# Side-chain chemistry at an antibody interface with a DUF982 protein

A surface that mixes carboxylates, exposed backbone and small nonpolar patches poses a difficult chemical problem, because a binder must replace the hydrogen bonds to water that it removes. The DUF982 domain-containing protein from Alphaproteobacteria presented such a surface to an antibody Fv. All structures and outcomes described here were computed by a structure prediction model, and none was tested experimentally.

Target sequence: MTMTFQDVIAVLGPVDETLVAEVIATGATQAELAEAWAWCNNDEALMGEGRHLATGRVAVLVDLLAADEEEQDE

Starting Fv: VH: EVQLQQSGPELVKPGASVKMSCKASGYTITSSSMHWVKQKPGQGLEWIGFIVPSFDITKYNEKFKGKATLTSDKSSSTAYMELSSLTSKDSAVYYCARGGKLTPYFLYWGQGTTLTVSS VL: DVLMTQTPLSLPVSLGDQASISCRSSQSLVHKVGKYYLEWYLQKPGQSPKLLIYKASNRYSGVPDRFSGSGSGTDFTLKISRVEAEDLGVYYCFQTLQPPRTFGGGTKLEIK

Backbone model:
């Protein structure tokens, strides 16, 4: 089923509401969103040696989540 | 350069409605949400709500439901706020503000629209 | 609604003084990802607010390093190490974790 605003914010924290709406429109699950977020943050467990680039909905989400001028502050 | 240009001051009578505008330039209005903030003279700030123009989604602070209506026109890159059933309590400066993509902060603010409701 | 309480309401200073402004929230501002969703804005006379600090302690690009934010949970502080004339105005804290988003009542930094 589609995510709610709260479902997205639970994974990402508060972000711009346009981005939240775009994420929901992909039809992705929270698990797919969490995986995409890990890719964006260079999570070594998911991006470890020999792993392929994200595919499917996860790849779409990674593209949506690409940092802008503010960059991630983590 | 991102700029938010708001419409000019309004002087209106109680019971009327007013619609103010916030024109965005230097970016596509569909790429982020637009928020509205109220500031009464000599007082603090109150968050009103937001519109997501690309999805035509609106959400409101409960205090402003029924008072404020947020719309947008994507072709003119303009967001609008209509305030209805005006009373003197609605006299304030109203700002539009735009945030960053991955953060909820407001980077860009309009210059404000002063609304005076006078009998 | 999350109540945001700022102290003091007015903070008279001499130029070059250190200034410290407190913001207390009625609920924790931590998201489960370990980030505090608290911001500081400065509104100079006749201007719209300007972002200074986000996520409690991060200076926005171009903000002088004499500004620092700290705190956790419900208690947050903005410090200005050496006040300059351009720093005068009203400071607001702002929480974005819990709808509705809410501002503190403001602290006016002014010359003694």
């Amino acid at each position: 089923m589609t995510m709610t605003f709260q479902d997205v914010i639970a994974v990402l924290g508060p972000v711009d509401e346009t981005l939240v709406a775009e994420v929901i429109a992909t039809g992705a699950t929270q698990a797919e969103l969490a995986e995409a977020w890990a890719w964006c943050n260079n999570d070594e467990a998911l991006m470890g040696e020999g792993r392929h680039l994200a595919t499917g909905r996860v790849a779409v989400l990674v593209d949506l989540l690409a940092a802008d001028e503010e960059e991630q502050d983590e | 350069e991102v700029q938010l240009q708001q419409s000019g001051p309004e002087l209106v009578k109680p019971g009327a409605s007013v619609k103010m505008s916030c024109k965005a330039s230097g970016y596509t209005i569909t790429s982020s949400s637009m928020h509205w903030v109220k500031q009464k003279p000599g007082q603090g700030l109150e968050w009103i709500g937001f519109i997501v123009p690309s999805f035509d989604i609106t959400k409101y602070n409960e205090k402003f439901k029924g008072k404020a209506t947020l719309t947008s026109d994507k072709s003119s890159s303009t967001a609008y706020m209509e305030l209805s059933s005006l009373t003197s309590k609605d006299s304030a400066v109203y700002y539009c503000a735009r945030g960053g993509k991955l953060t909820p902060y407001f980077l860009y603010w309009g210059q404000g629209t002063t609304l005076t409701v006078s009998s | 609604d999350v109540l945001m309480t700022q102290t003091p309401l007015s903070l008279p200073v001499s130029l070059g003084d250190q200034a410290s402004i407190s913001c207390r929230s009625s609920q924790s501002l931590v998201h489960k990802v370990g980030k505090y969703y608290l911001e500081w804005y400065l509104q100079k006379p006749g201007q719209s607010p300007k972002l200074l600090i986000y996520k409690a302690s991060n200076r926005y690009s171009g903000v002088p390093d004499r500004f620092s934010g700290s705190g956790s949970g419900t208690d947050f502080t903005l410090k200005i190490s050496r006040v300059e004339a351009e720093d005068l105005g009203v400071y607001y804290c702002f929480q974005t974790l819990q709808p509705p988003r809410t501002f503190g009542g403001g602290t006016k930094l002014e010359i003694k």

Residues are numbered sequentially along each chain, without an antibody numbering scheme.

In the starting model, target E17 formed hydrogen bonds with heavy-chain S33 and H35 and a salt bridge with light-chain R101. Heavy-chain K101 paired its backbone with that of target D16, while heavy-chain P104 and light-chain Y37 and L97 surrounded target P14. Each variant was made from, and compared with, the current lead, initially this Fv.

## The CDR-H3 loop

Heavy-chain Y105E was predicted to bind far worse. The tyrosine had made no consistent target contact, and the variant could not be placed with confidence, so contacts did not explain the loss. Repulsion from the acidic target, or loss of aromatic support for the loop, may have contributed.

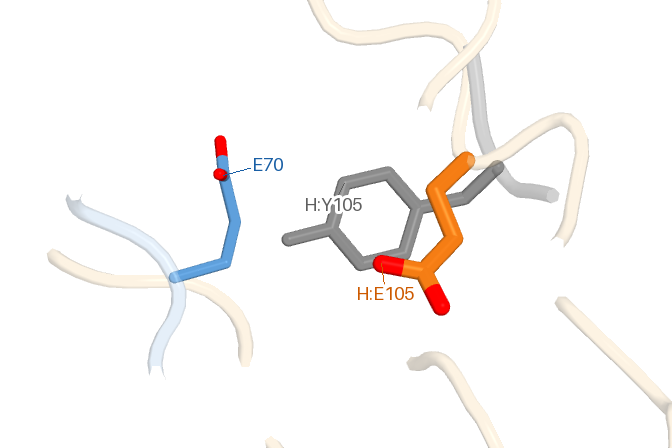
Heavy-chain Y105E laid onto the earlier pose near target E70, with the old side chain gray, the new one orange and target residues blue. In every panel, a dashed line is a polar contact in that particular model; the discussion ignores those that don't recur across predictions.

With heavy-chain G100R, predicted affinity rose sharply. Glycine had only grazed target D16, whereas arginine lay against target E70, E71 and E74, formed salt bridges with E70 and E74, and hydrogen-bonded to the E70 backbone. Its length and positive charge probably suited this run of glutamates. The variant became the current lead.

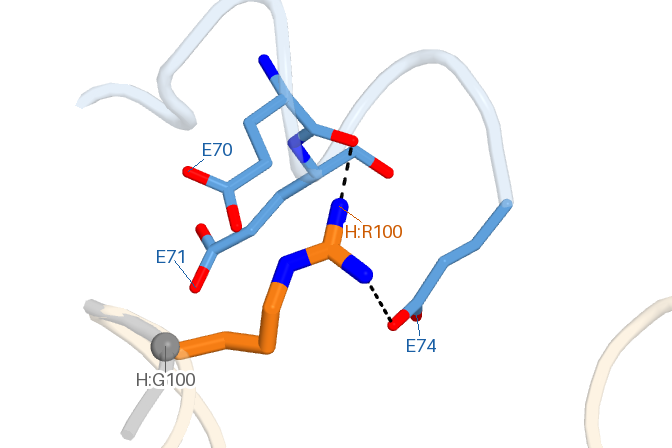
Heavy-chain G100R with target E70, E71 and E74.

Heavy-chain K101Y came out far behind in the prediction. Besides its backbone bonds to target D16 and E71, the lysine had rested on L19, hydrogen-bonded to the backbone of L64 and A66, and formed a salt bridge with D68. No reliable pose emerged for tyrosine. A rigid, neutral ring presumably could not replace a flexible chain ending in a charged donor.

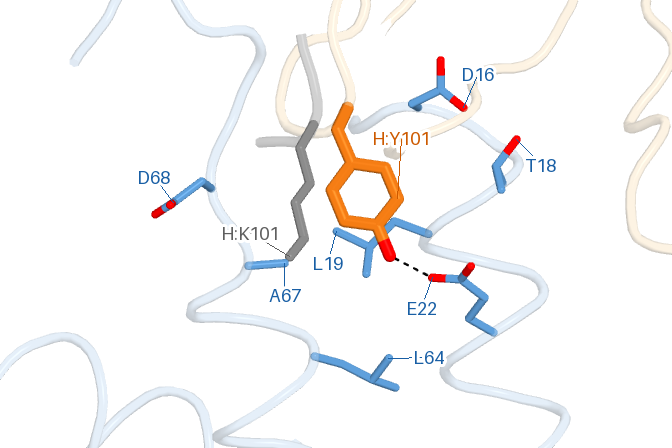
Heavy-chain K101Y with target residues including D16, L19, L64 and D68.

## Around target E17 and P14

The modelled interface deteriorated with heavy-chain H35G. The hydrogen bond to target E17 disappeared, as did the contacts of heavy-chain S32 with target T18 and heavy-chain I57 with target F5. Gains elsewhere, including a salt bridge from heavy-chain K101 to target E22, apparently did not compensate.

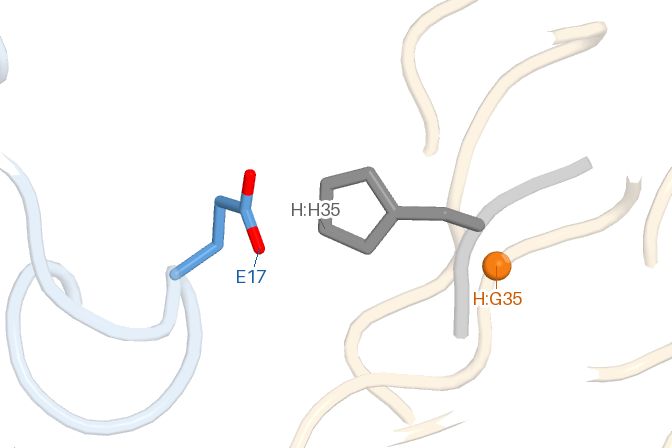
Heavy-chain H35G with target E17.

Light-chain Y37W lowered predicted affinity steeply. Tyrosine had lain against target P14, a common pairing of an aromatic ring with proline. The larger indole may not have fitted there, although the variant's pose was too uncertain to establish a cause.

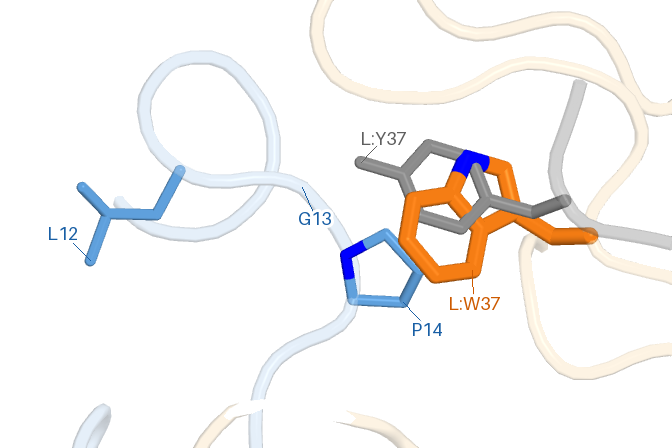
Light-chain Y37W with target L12, G13 and P14.

Heavy-chain H35N was predicted to bind far worse than the current lead. Although asparagine can donate hydrogen bonds, it made no lasting contact with target E17. As with glycine, heavy-chain S32 lost its bond to target T18, and heavy-chain S33 its packing against target E17. Both results suggested that histidine's reach and shape mattered, but the contacts did not clearly explain why asparagine cost more.

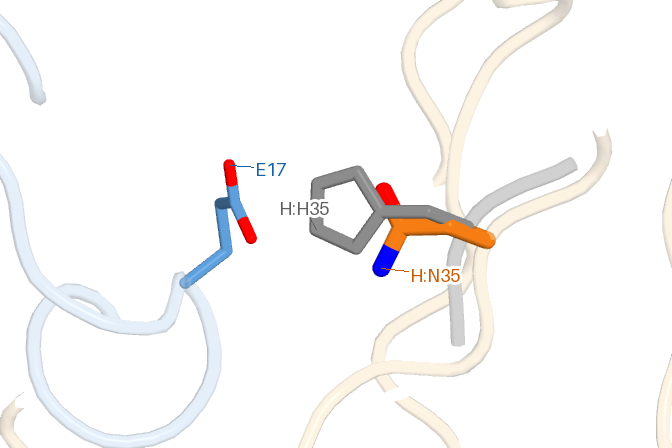
Heavy-chain H35N with target E17.

## The light-chain rim

Predicted affinity fell markedly with light-chain K32M. In the current lead the lysine only brushed target A10, and methionine did the same. Packing was lost elsewhere, between light-chain H31 and target A10 and between heavy-chain S33 and target E17. These differences seemed small for so large an effect, and the lysine may also have attracted the acidic target from a distance.

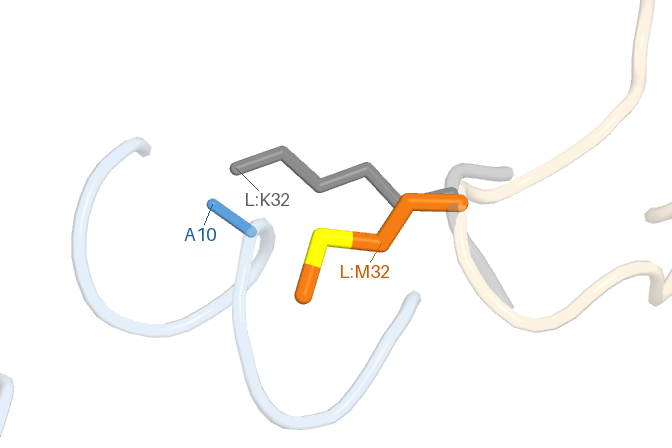
Light-chain K32M with target A10.

Light-chain Y60W came out behind in the prediction. Tyrosine had rested against target E74, but tryptophan found no stable partner, and light-chain H31 again lost its packing with target A10. The bulkier ring may have been poorly accommodated beside the target's C-terminus.

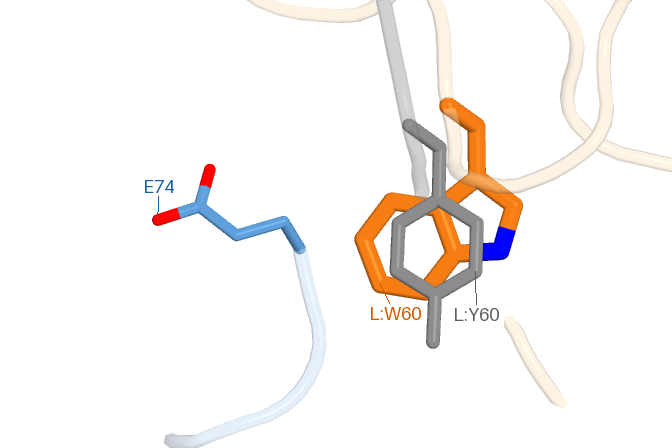
Light-chain Y60W with target E74.

## The tip and base of CDR-H3

Heavy-chain L102F made the modelled interface much worse. Leucine had contacted target A67 and E71, and its backbone had hydrogen-bonded to E71. Phenylalanine instead met target L19, W37 and L65. These partners suit an aromatic ring in principle, but reaching them may have disturbed the fit between the loop and the target's acidic tail.

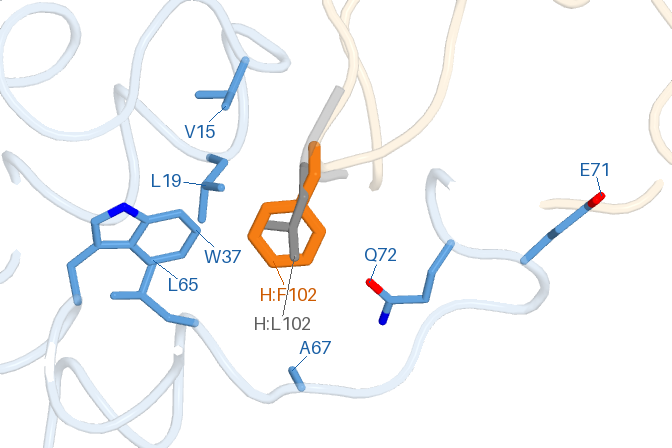
Heavy-chain L102F with target residues including L19, W37, L65, A67 and E71.

Heavy-chain R98V left predicted affinity about the same and was not carried forward. Valine gave up a salt bridge to target E70, and light-chain H31 lost a bond to the backbone of target G13, while heavy-chain T103 gained a backbone pairing with target D16. The salt bridge appeared dispensable, perhaps because heavy-chain R100 already engaged the same glutamate.

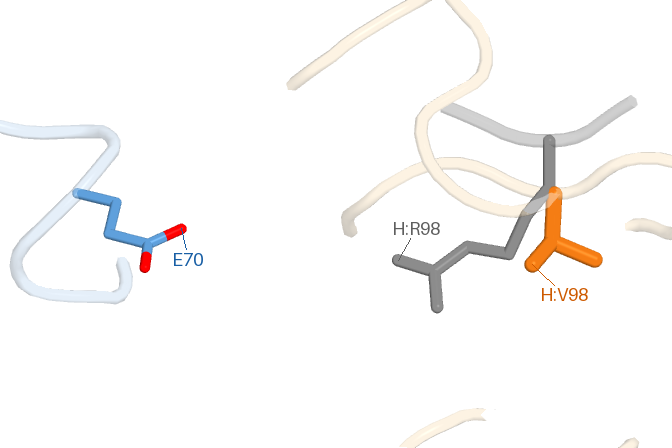
Heavy-chain R98V with target E70.

## Where CDR-L3 meets CDR-H2

Light-chain P99Y was predicted to bind better. Proline had made no persistent target contact, whereas tyrosine both lay against target E17 and hydrogen-bonded to it. A further donor for this enclosed carboxylate plausibly outweighed the lost contact between heavy-chain K59 and target F5. The variant, which retained heavy-chain G100R, became the current lead.

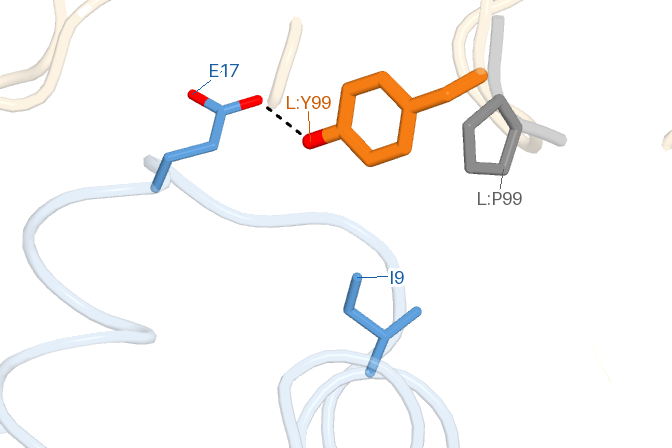
Light-chain P99Y with target I9 and E17.

Light-chain T96S came out level in the prediction. Both residues made only glancing contact with target P14, so the methyl group seemed to add little. Elsewhere, heavy-chain S33 gained hydrogen bonds to target T18 and heavy-chain L102 reached target W37, but the bonds from heavy-chain R98 and L102 to target E70 and E71 were lost. Threonine was kept.

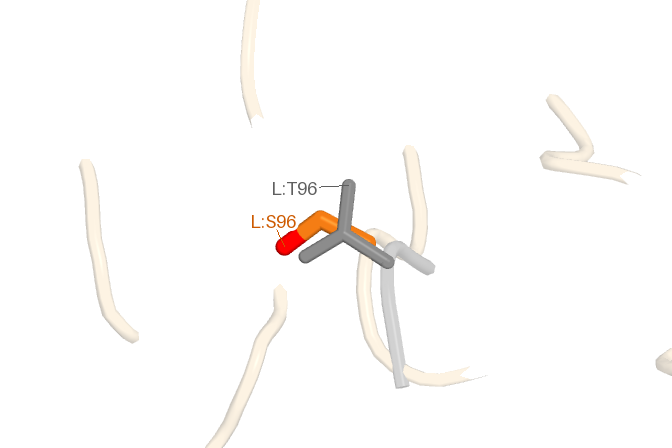
Light-chain T96S, with no target residue near enough to be drawn.

The modelled interface was about as good after heavy-chain F50Y. Either ring rested against target E17, and the added hydroxyl found no hydrogen-bond partner on the target. A new contact between light-chain Y99 and target F5 brought no evident advantage, and phenylalanine stayed.

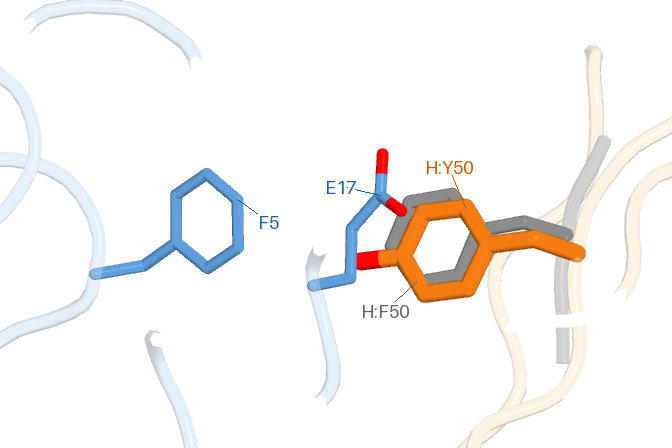
Heavy-chain F50Y with target F5 and E17.

## The edges at CDR-L2 and CDR-H1

Predicted affinity held steady with light-chain Y60F, which was not adopted. The ring lost contact with target E74, and hydrogen bonds from heavy-chain R100, K101 and L102 to target E70 and E71 also lapsed. Since phenylalanine gave up the E74 contact without evident cost, losing it was unlikely to be the whole reason for tryptophan's penalty.

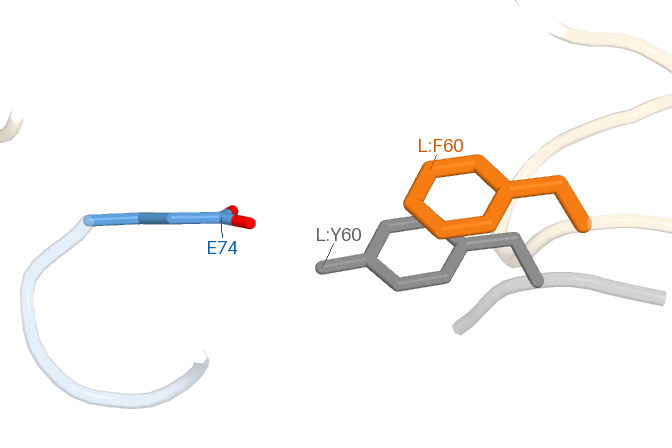
Light-chain Y60F with target E74.

Heavy-chain S31I made no appreciable difference to predicted binding. Serine and isoleucine each only skimmed target D16 and T18, suggesting that the added nonpolar bulk found little surface to bury. The current lead was unchanged.

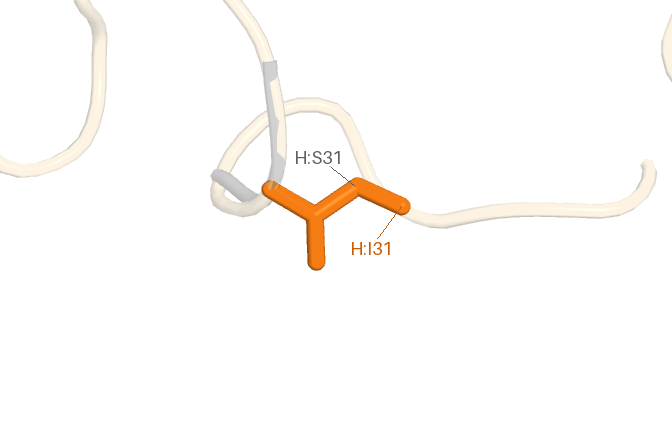
Heavy-chain S31I, with no target residue close enough to be shown.

## The interface as a whole

The best design overall carried G100R/P99Y, in the heavy and light chains respectively. It was predicted to bind far better than the starting Fv, and its interface was modelled with moderate confidence.

Final Fv: VH: EVQLQQSGPELVKPGASVKMSCKASGYTITSSSMHWVKQKPGQGLEWIGFIVPSFDITKYNEKFKGKATLTSDKSSSTAYMELSSLTSKDSAVYYCARGRKLTPYFLYWGQGTTLTVSS VL: DVLMTQTPLSLPVSLGDQASISCRSSQSLVHKVGKYYLEWYLQKPGQSPKLLIYKASNRYSGVPDRFSGSGSGTDFTLKISRVEAEDLGVYYCFQTLQYPRTFGGGTKLEIK

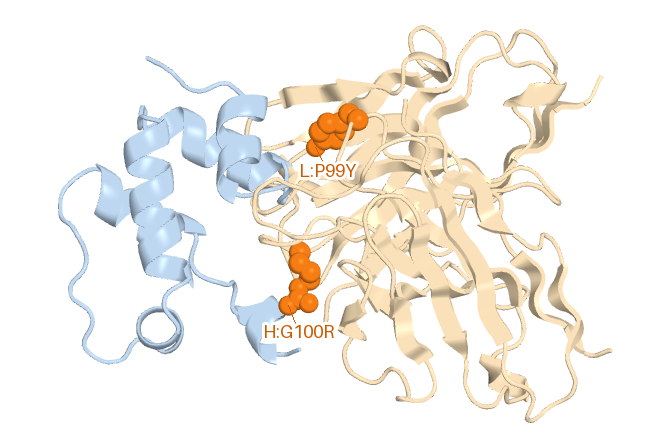
The final complex, with the target pale blue, the binder pale orange, and heavy-chain G100R and light-chain P99Y as orange spheres.

The predictions favored long, cationic side chains in CDR-H3. Heavy-chain R100 faced target E70, E71 and E74, and heavy-chain K101 reached the backbone of target L64 and A66, with leucine preferred to phenylalanine at heavy-chain 102. They also favored surrounding target E17 with donors: heavy-chain H35 and light-chain Y99, alongside heavy-chain S33 and light-chain R101, which were never varied. Near target P14 and A10, the preferred residues were light-chain Y37 and K32.

The changes to avoid, according to the predictions, were glutamate at heavy-chain 105, methionine in place of the charge at light-chain 32, a shorter residue at heavy-chain 35, aromatic rings at heavy-chain 101 or 102, and tryptophan at light-chain 37 or 60. Heavy-chain 31, 50 and 98 and light-chain 96 tolerated the changes tried without benefiting. Both predicted gains came where a glycine or proline with little target contact gave way to a side chain that could reach a target glutamate and bond to it.